# Side-chain swaps in a minibinder against a bacterial acetyltransferase

The target, a bacterial acetyltransferase: MTHFVAAHNVVRKAMLGDAPSIADDATVQDTRFGRYNEVGSGCRLDDCSVDDYSYFDRLCDVAHTDVGKFANIASMVRINPGFHPMERPCQHHLLYRGSLYGHGPDDPDLFHWRALQRVRIGHDVWIGHGSLIMPGLRIGNGAVIGGGSVVTRDVPAYTIVAGNPARPIRRRFPQAVAEAIERVAWWDWSDEELRERRHELTDLRTLLRRAGASA

The starting minibinder: SEALAELVENLRYVMGVLFDEDDRDHPLYQAFERYMSLYDTGSAAAEAAKEELKRKFREDGLAGLVPPMFER

Structure prediction before any mutation:
Amino acid sequence: MTHFVAAHNVVRKAMLGDAPSIADDATVQDTRFGRYNEVGSGCRLDDCSVDDYSYFDRLCDVAHTDVGKFANIASMVRINPGFHPMERPCQHHLLYRGSLYGHGPDDPDLFHWRALQRVRIGHDVWIGHGSLIMPGLRIGNGAVIGGGSVVTRDVPAYTIVAGNPARPIRRRFPQAVAEAIERVAWWDWSDEELRERRHELTDLRTLLRRAGASA
Amino acid sequence: SEALAELVENLRYVMGVLFDEDDRDHPLYQAFERYMSLYDTGSAAAEAAKEELKRKFREDGLAGLVPPMFER
């Protein structure tokens, strides 16, 4: 049998700029963006901050989260799902979403408490497809979250974690190299510097020589 | 010690990034190899090799890569 090739079933990405590129079917509320941001199809962002060059692939659901620069957030990532009040006899949202059930107004204190459990994502983080980041955690610069992981603890910088619950697999670099990258702080480079010095970001030898020069 | 073993492992990694097979005649790499042959001896020669390695890092413009433990 012959096969079909779709002629116009490919969504083409627009060039990014100072305003975020937000897919038509995404829901974005109370969220601040930097420059060169993209929010993919079907995403939901609520009460977030997203710094320069960070993007979300399709179908992410993210609440009460600060994202640094150059974050790579793959598809179907869930960040900060919010805790239920497990310490109460009844943990059902009936007790704080009374308006849905005709029990009077919602309870703003629970939602305020949830908003305080912010997740903080560092610079140049990679969060793999289908991962879950629990409330109130910090994900350090350069960390990698393996696909399908459930992250229940802070992740140190340049550490690769995976699994449910996620466990450290290894570091991307020895601590001395991670510290050198932090001294270079390439995520703070201007757009001109990023263009002119791109080769330093693809070659660890070049970056280490630069870090060595900044004693 | 664990701290020294970690330092040596970090140092080996850094030197492997800075120098490939074609570059291993470089004076900094040779100072590194001499230190690696002596570091676990606790000798005056080991201390001298450490100081030479520090000096070669600085001469090559790489003072920022000198292990902090060397500066104690």

The site lies near the end of the target sequence, from Arg171 onward, and is mostly helical. The 72-residue binder lays its first helix against the target's nonpolar Pro174, Val177, Leu204 and Leu208, and its fourth helix against Gly212, while acidic loop residues meet the target's Arg205.

All structures and outcomes here come from computer prediction, and none from experiment. Each variant is built on the incumbent, the best design so far.

## Leu65Tyr

Binder Leu65, in the fourth helix, rests on target Leu208 and Gly212. Would Leu65Tyr bind better or worse?

Neither: predicted binding is about the same, so leucine stays. Tyrosine keeps those neighbours, reaches target Ala180 and hydrogen-bonds to the Leu208 backbone. Contacts lost by binder Tyr13, Leu18 and Leu62 may offset these gains.

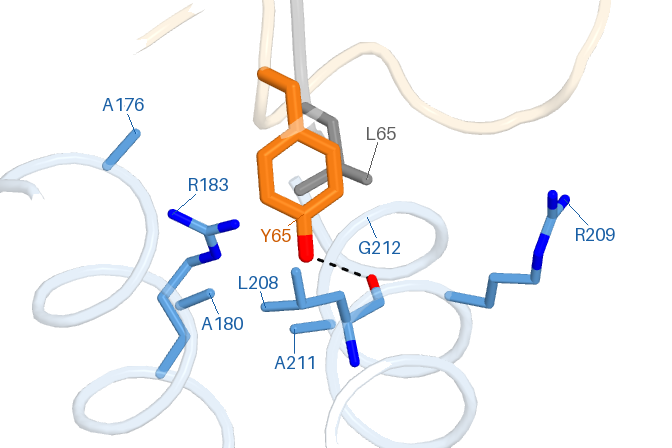
Leu65Tyr, with the old side chain gray, the new one orange, and target residues including Ala180, Leu208 and Gly212 blue. Here and below, any dashes link polar atoms that lie close in one sampled model; the text goes by what most predictions agree on, which may be fewer bonds.

## Asn10Ser

In the first helix, binder Asn10 touches target Pro174 and Ala176. Does Asn10Ser lose or gain affinity?

It gains predicted affinity and becomes the incumbent. Serine leaves Pro174 but stays against Ala176 and hydrogen-bonds to its backbone. A shorter polar side chain may fit more comfortably this close to the target's main chain.

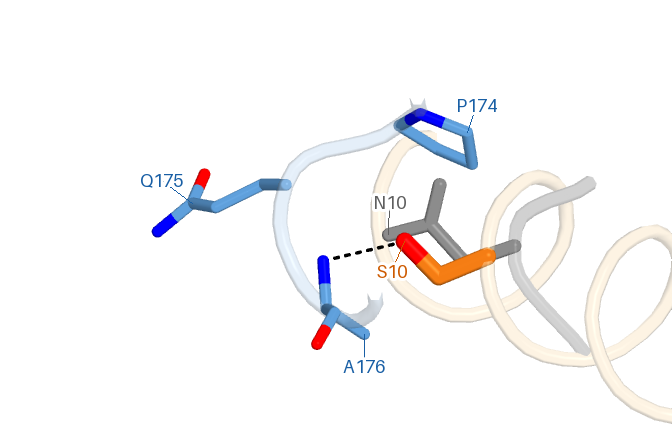
Asn10Ser beside target Pro174, Gln175 and Ala176.

## Tyr13Ile

Binder Tyr13, also in the first helix, lies against target Phe173, Pro174, Val177 and Leu204. How does Tyr13Ile change binding?

It sharply erodes predicted binding, and tyrosine stays. No reliable bound arrangement emerges, so new contacts cannot be described. The shorter, branched isoleucine probably cannot cover the nonpolar patch that the ring spans.

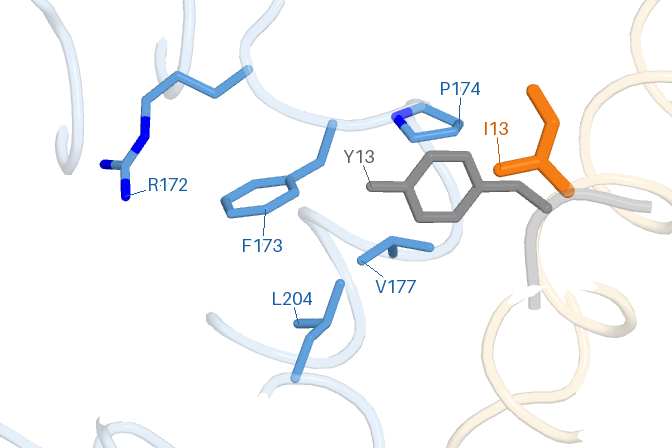
Tyr13Ile with target Phe173, Pro174, Val177 and Leu204.

## Leu62Met

Binder Leu62, in the fourth helix, touches target Arg209 and Gly212. Is Leu62Met predicted to bind more strongly?

No, it is predicted to bind more weakly and is dropped. Methionine touches the same residues, and binder Leu18 even gains a backbone hydrogen bond with Arg209, so the contacts do not explain the loss.

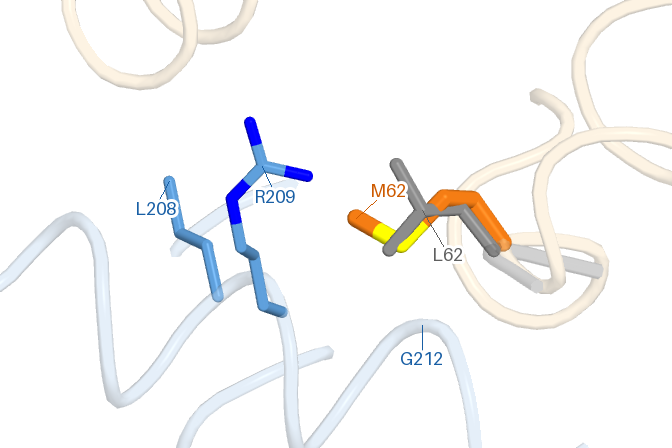
Leu62Met near target Leu208, Arg209 and Gly212.

## Pro68Ile

Binder Pro68 sits in the fourth helix without a lasting target contact. Is it true that Pro68Ile binds more poorly?

No, it is predicted to bind far more strongly, and it becomes the incumbent. Isoleucine nestles against target Ala176, Glu179, Ala180 and Arg183. Binder Leu65, Met69 and Arg72 also pick up target Ala211, Ala176 and Gln175, respectively. The new side chain likely fills space over the small alanines, and removing proline may also steady the helix.

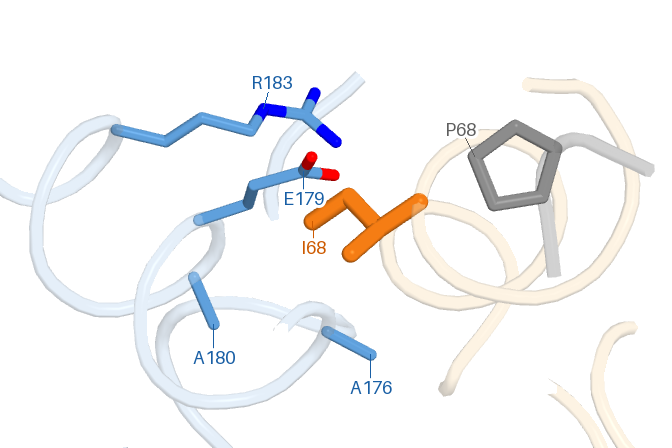
Pro68Ile, with the old binder laid onto the new pose, beside target Ala176, Glu179, Ala180 and Arg183.

## Arg72Lys

The binder's terminal Arg72 touches target Gln175 and forms a salt bridge with Glu179. Would Arg72Lys bind better or worse?

Neither, by prediction, so arginine stays. Lysine keeps the charge but makes no persistent contact, suggesting that this terminal salt bridge contributes little.

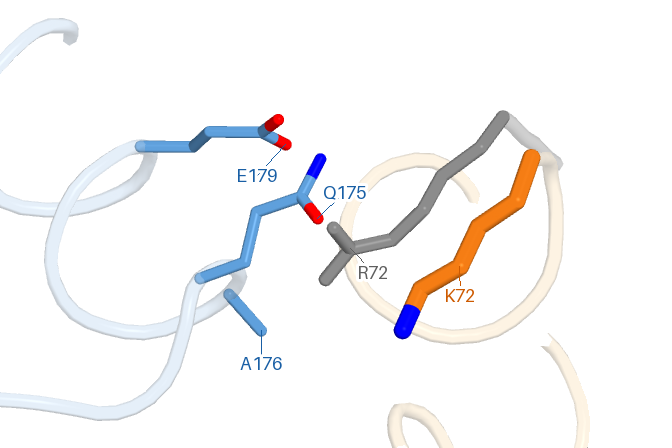
Arg72Lys with target Gln175, Ala176 and Glu179.

## Leu18Met

Binder Leu18 ends the first helix against target Arg209. Does Leu18Met lose or gain affinity?

Neither gain nor loss is predicted, and leucine remains. Methionine spreads across target Arg205, Leu208 and Arg209, while binder Asp60 adds a backbone hydrogen bond with Arg209. The cost of ordering a flexible side chain may cancel the wider contact.

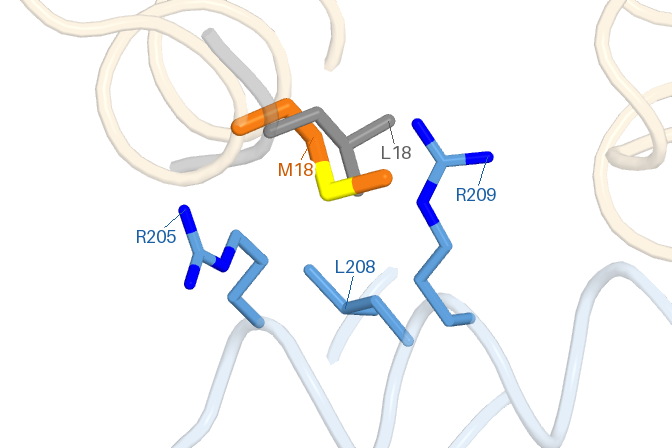
Leu18Met beside target Arg205, Leu208 and Arg209.

## Asp20Ala

From a binder loop, Asp20 forms a salt bridge with target Arg205. What does Asp20Ala do to binding?

It leaves predicted binding as is and is not carried forward. Alanine has no regular contact with the target. The lost bridge may be worth little because water competes for both charges.

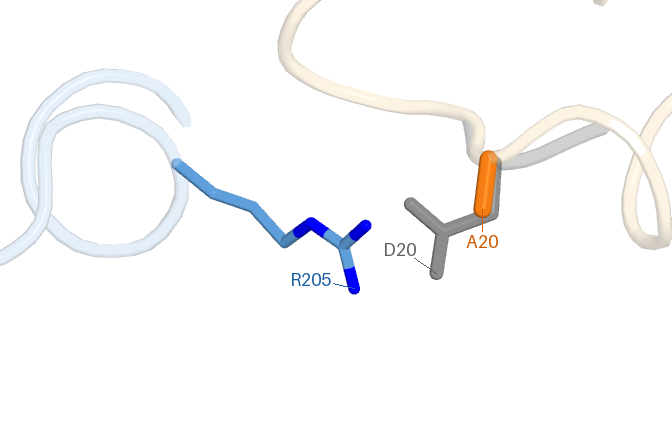
Asp20Ala with target Arg205.

## Phe19Ile

Binder Phe19, in the same loop, only grazes target Arg205 and Arg209. Is Phe19Ile predicted to bind more strongly?

No, it appears comparable, so phenylalanine stays. Isoleucine just brushes Arg205. Binder Asp60 gains a backbone hydrogen bond with Arg209, and binder Arg72 slips off target Gln175. The position seems peripheral.

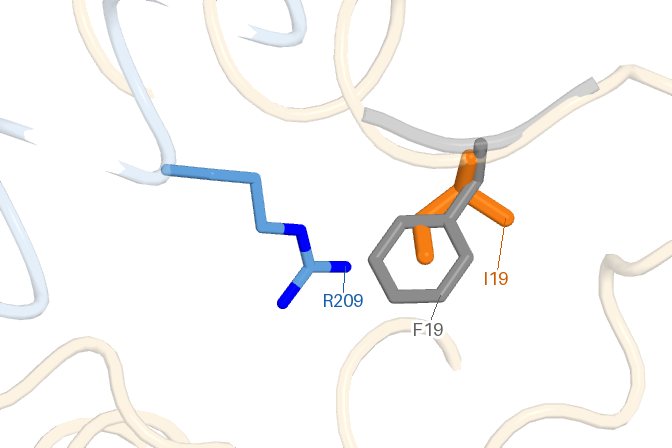
Phe19Ile near target Arg209.

## Pro67Gln

Binder Pro67, in the fourth helix, lightly touches target Arg183. Would a colleague be justified in expecting Pro67Gln to bind more poorly?

No, modelled binding is comparable, and the incumbent stands. Glutamine hydrogen-bonds to Arg183, but binder Leu65 and Arg72 lose touch with target Ala211 and Gln175, respectively, perhaps an even trade. Removing a helical proline is evidently no guarantee of improvement.

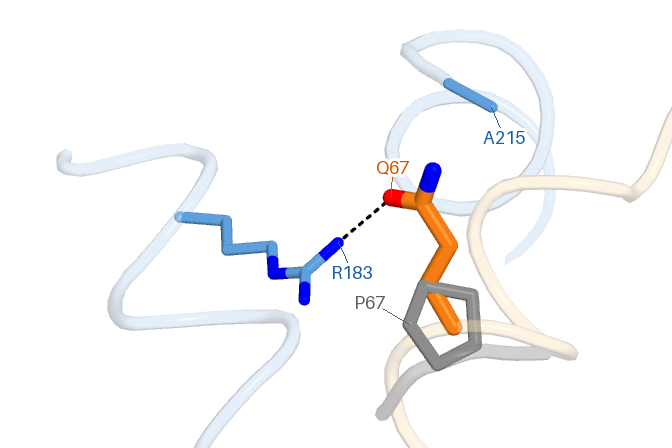
Pro67Gln with target Arg183 and Ala215.

## Val14Leu

Binder Val14 meets target Leu208 from the first helix. Would Val14Leu bind better or worse?

Predicted binding is about the same, so valine stays. Leucine meets the same Leu208 and finds no new partner, suggesting that valine already supplies enough nonpolar surface.

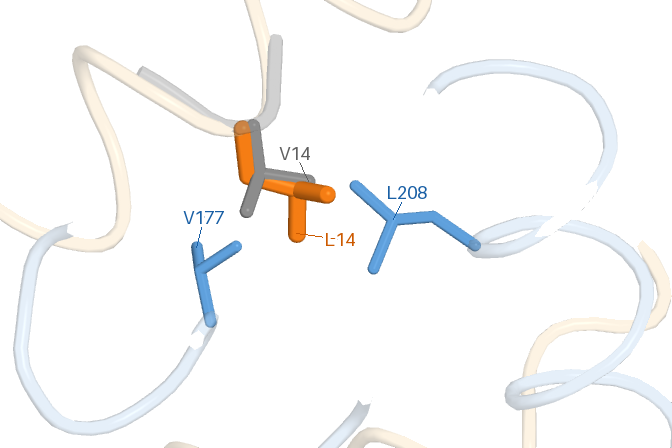
Val14Leu beside target Val177 and Leu208.

## Tyr13Leu

The ring of binder Tyr13 covers target Phe173, Pro174, Val177 and Leu204. Does Tyr13Leu lose or gain affinity?

It loses a great deal of predicted affinity and is dropped. Leucine holds Pro174, Val177 and Leu204 but misses Phe173, while binder Ser10 picks up Pro174. Together with the isoleucine variant, this suggests that hydrophobicity alone is insufficient and that tyrosine's reach or flat ring matters.

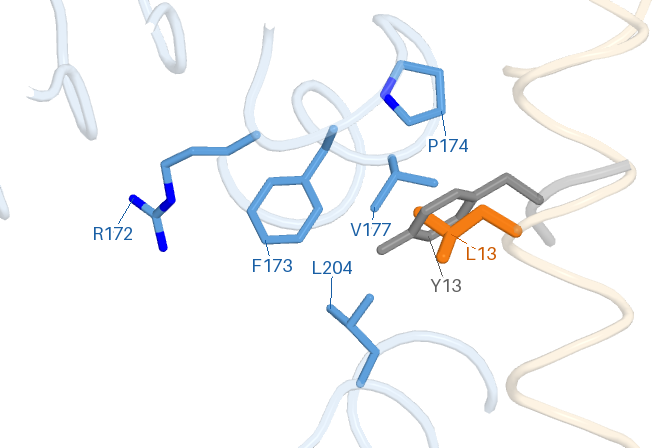
Tyr13Leu with target Phe173, Pro174, Val177 and Leu204.

## Asp20Gln

Binder Asp20 still pairs with target Arg205. How does Asp20Gln change binding?

Computed binding is essentially unchanged, and aspartate remains. Neutral glutamine only skims Arg205. As with alanine, the charge at this loop position appears dispensable.

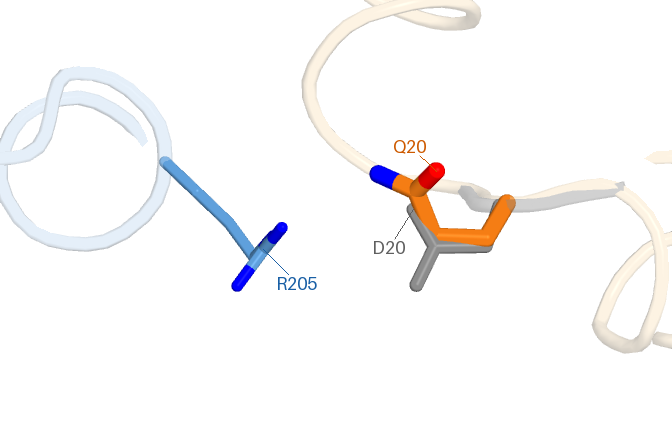
Asp20Gln with target Arg205.

## Glu71Asp

Glu71, in the binder's tail, has no settled contact with the target. Is Glu71Asp predicted to bind more strongly?

No, it appears comparable, and glutamate stays. Aspartate also makes no lasting contact, so shortening this side chain probably changes nothing at the interface.

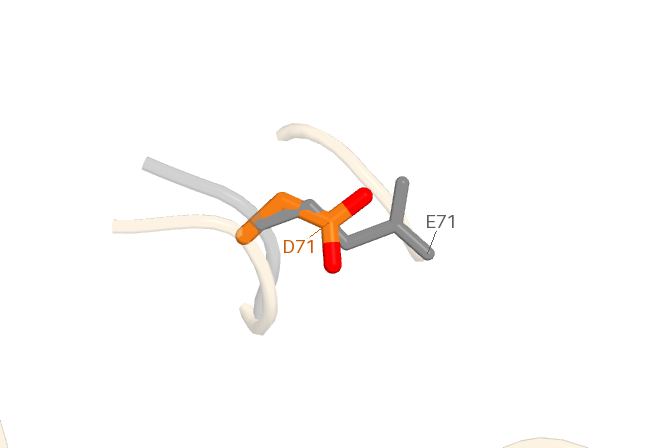
Glu71Asp, with no target residue close enough to draw.

## Asp23Glu

Binder Asp23, a loop residue, pairs with target Arg205 in the starting design but has no stable contact in the incumbent. Is it true that Asp23Glu binds more poorly?

No, it is predicted to bind more strongly and becomes the incumbent. Glutamate forms a salt bridge with Arg205. Its extra methylene group likely brings the same charge within comfortable reach.

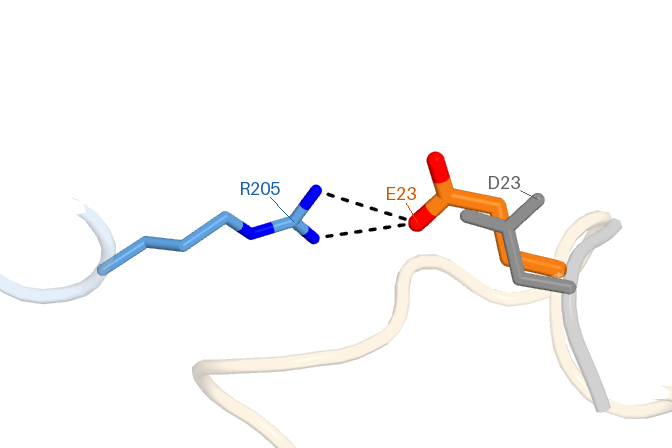
Asp23Glu with target Arg205.

## Glu9Trp

In the first helix, binder Glu9 forms a salt bridge with target Arg171 and touches Pro174. Would Glu9Trp bind better or worse?

Neither: the prediction is about the same, and glutamate stays. Tryptophan lies across target Arg171, Phe173 and Pro174, and this broader contact may just repay the lost salt bridge.

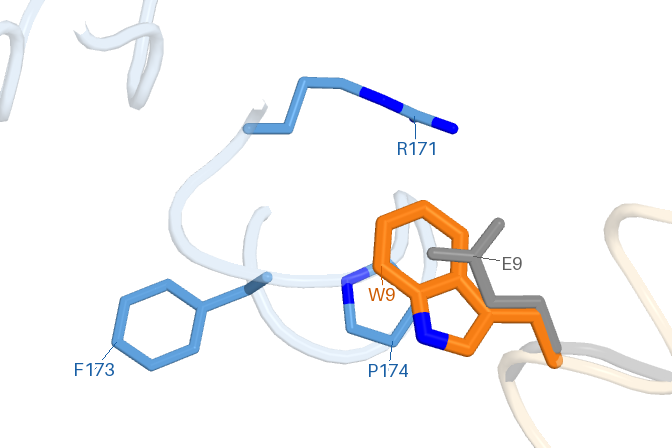
Glu9Trp beside target Arg171, Phe173 and Pro174.

## Leu65Arg

Binder Leu65 now rests on target Ala211 and Gly212. Does Leu65Arg lose or gain affinity?

It loses predicted affinity by a wide margin, so leucine stays. The variant cannot be placed on the target with confidence. Since bulky tyrosine is tolerated here in the starting design, burying a charge is a likelier problem than size alone.

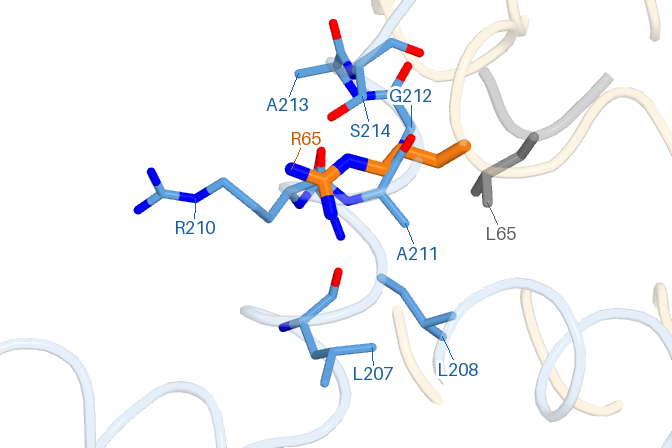
Leu65Arg, laid onto the earlier design's pose, near target Leu208, Arg209, Ala211 and Gly212.

## The best design and what the target favors

The best design carries Asn10Ser, Pro68Ile and Asp23Glu. It is predicted to bind far better than the start, with a confidently modelled interface.

Its sequence: SEALAELVESLRYVMGVLFDEDERDHPLYQAFERYMSLYDTGSAAAEAAKEELKRKFREDGLAGLVPIMFER

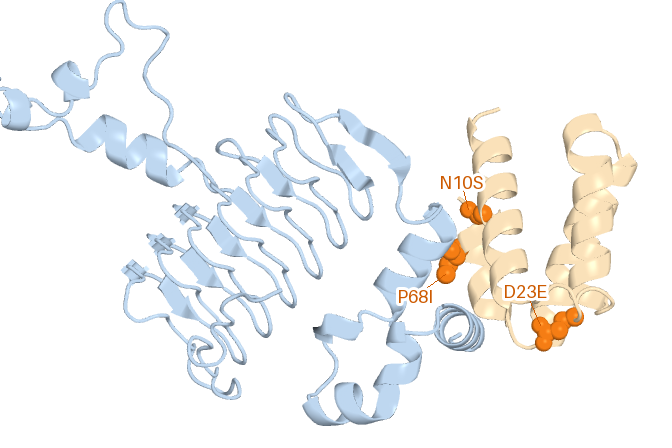
The whole final complex, with the target pale blue, the binder pale orange and side chains that differ from the start as orange spheres.

What, then, does this target want from a binder?

The predictions favor anchors on its nonpolar surfaces. In the binder's first helix, Tyr13 covers target Phe173, Pro174, Val177 and Leu204, while binder Val14 and Val17 meet target Leu208. In the fourth helix, Ile68 sits over target Ala176 and Ala180, and an uncharged residue at position 65 lies by target Gly212, whose backbone hydrogen-bonds to that of binder Ala63 and Gly64.

Around these anchors, the predictions favor an acid at binder position 23 long enough to reach target Arg205. They also prefer serine to asparagine at binder position 10, although its contact does not persist in the final model. Binder positions 9, 14, 18, 19, 20, 67, 71 and 72 tolerate the swaps tried.

The changes to avoid in the binder are isoleucine or leucine at 13, arginine at 65, proline at 68 and, less severely, methionine at 62. Added contacts alone do not ensure stronger predicted binding.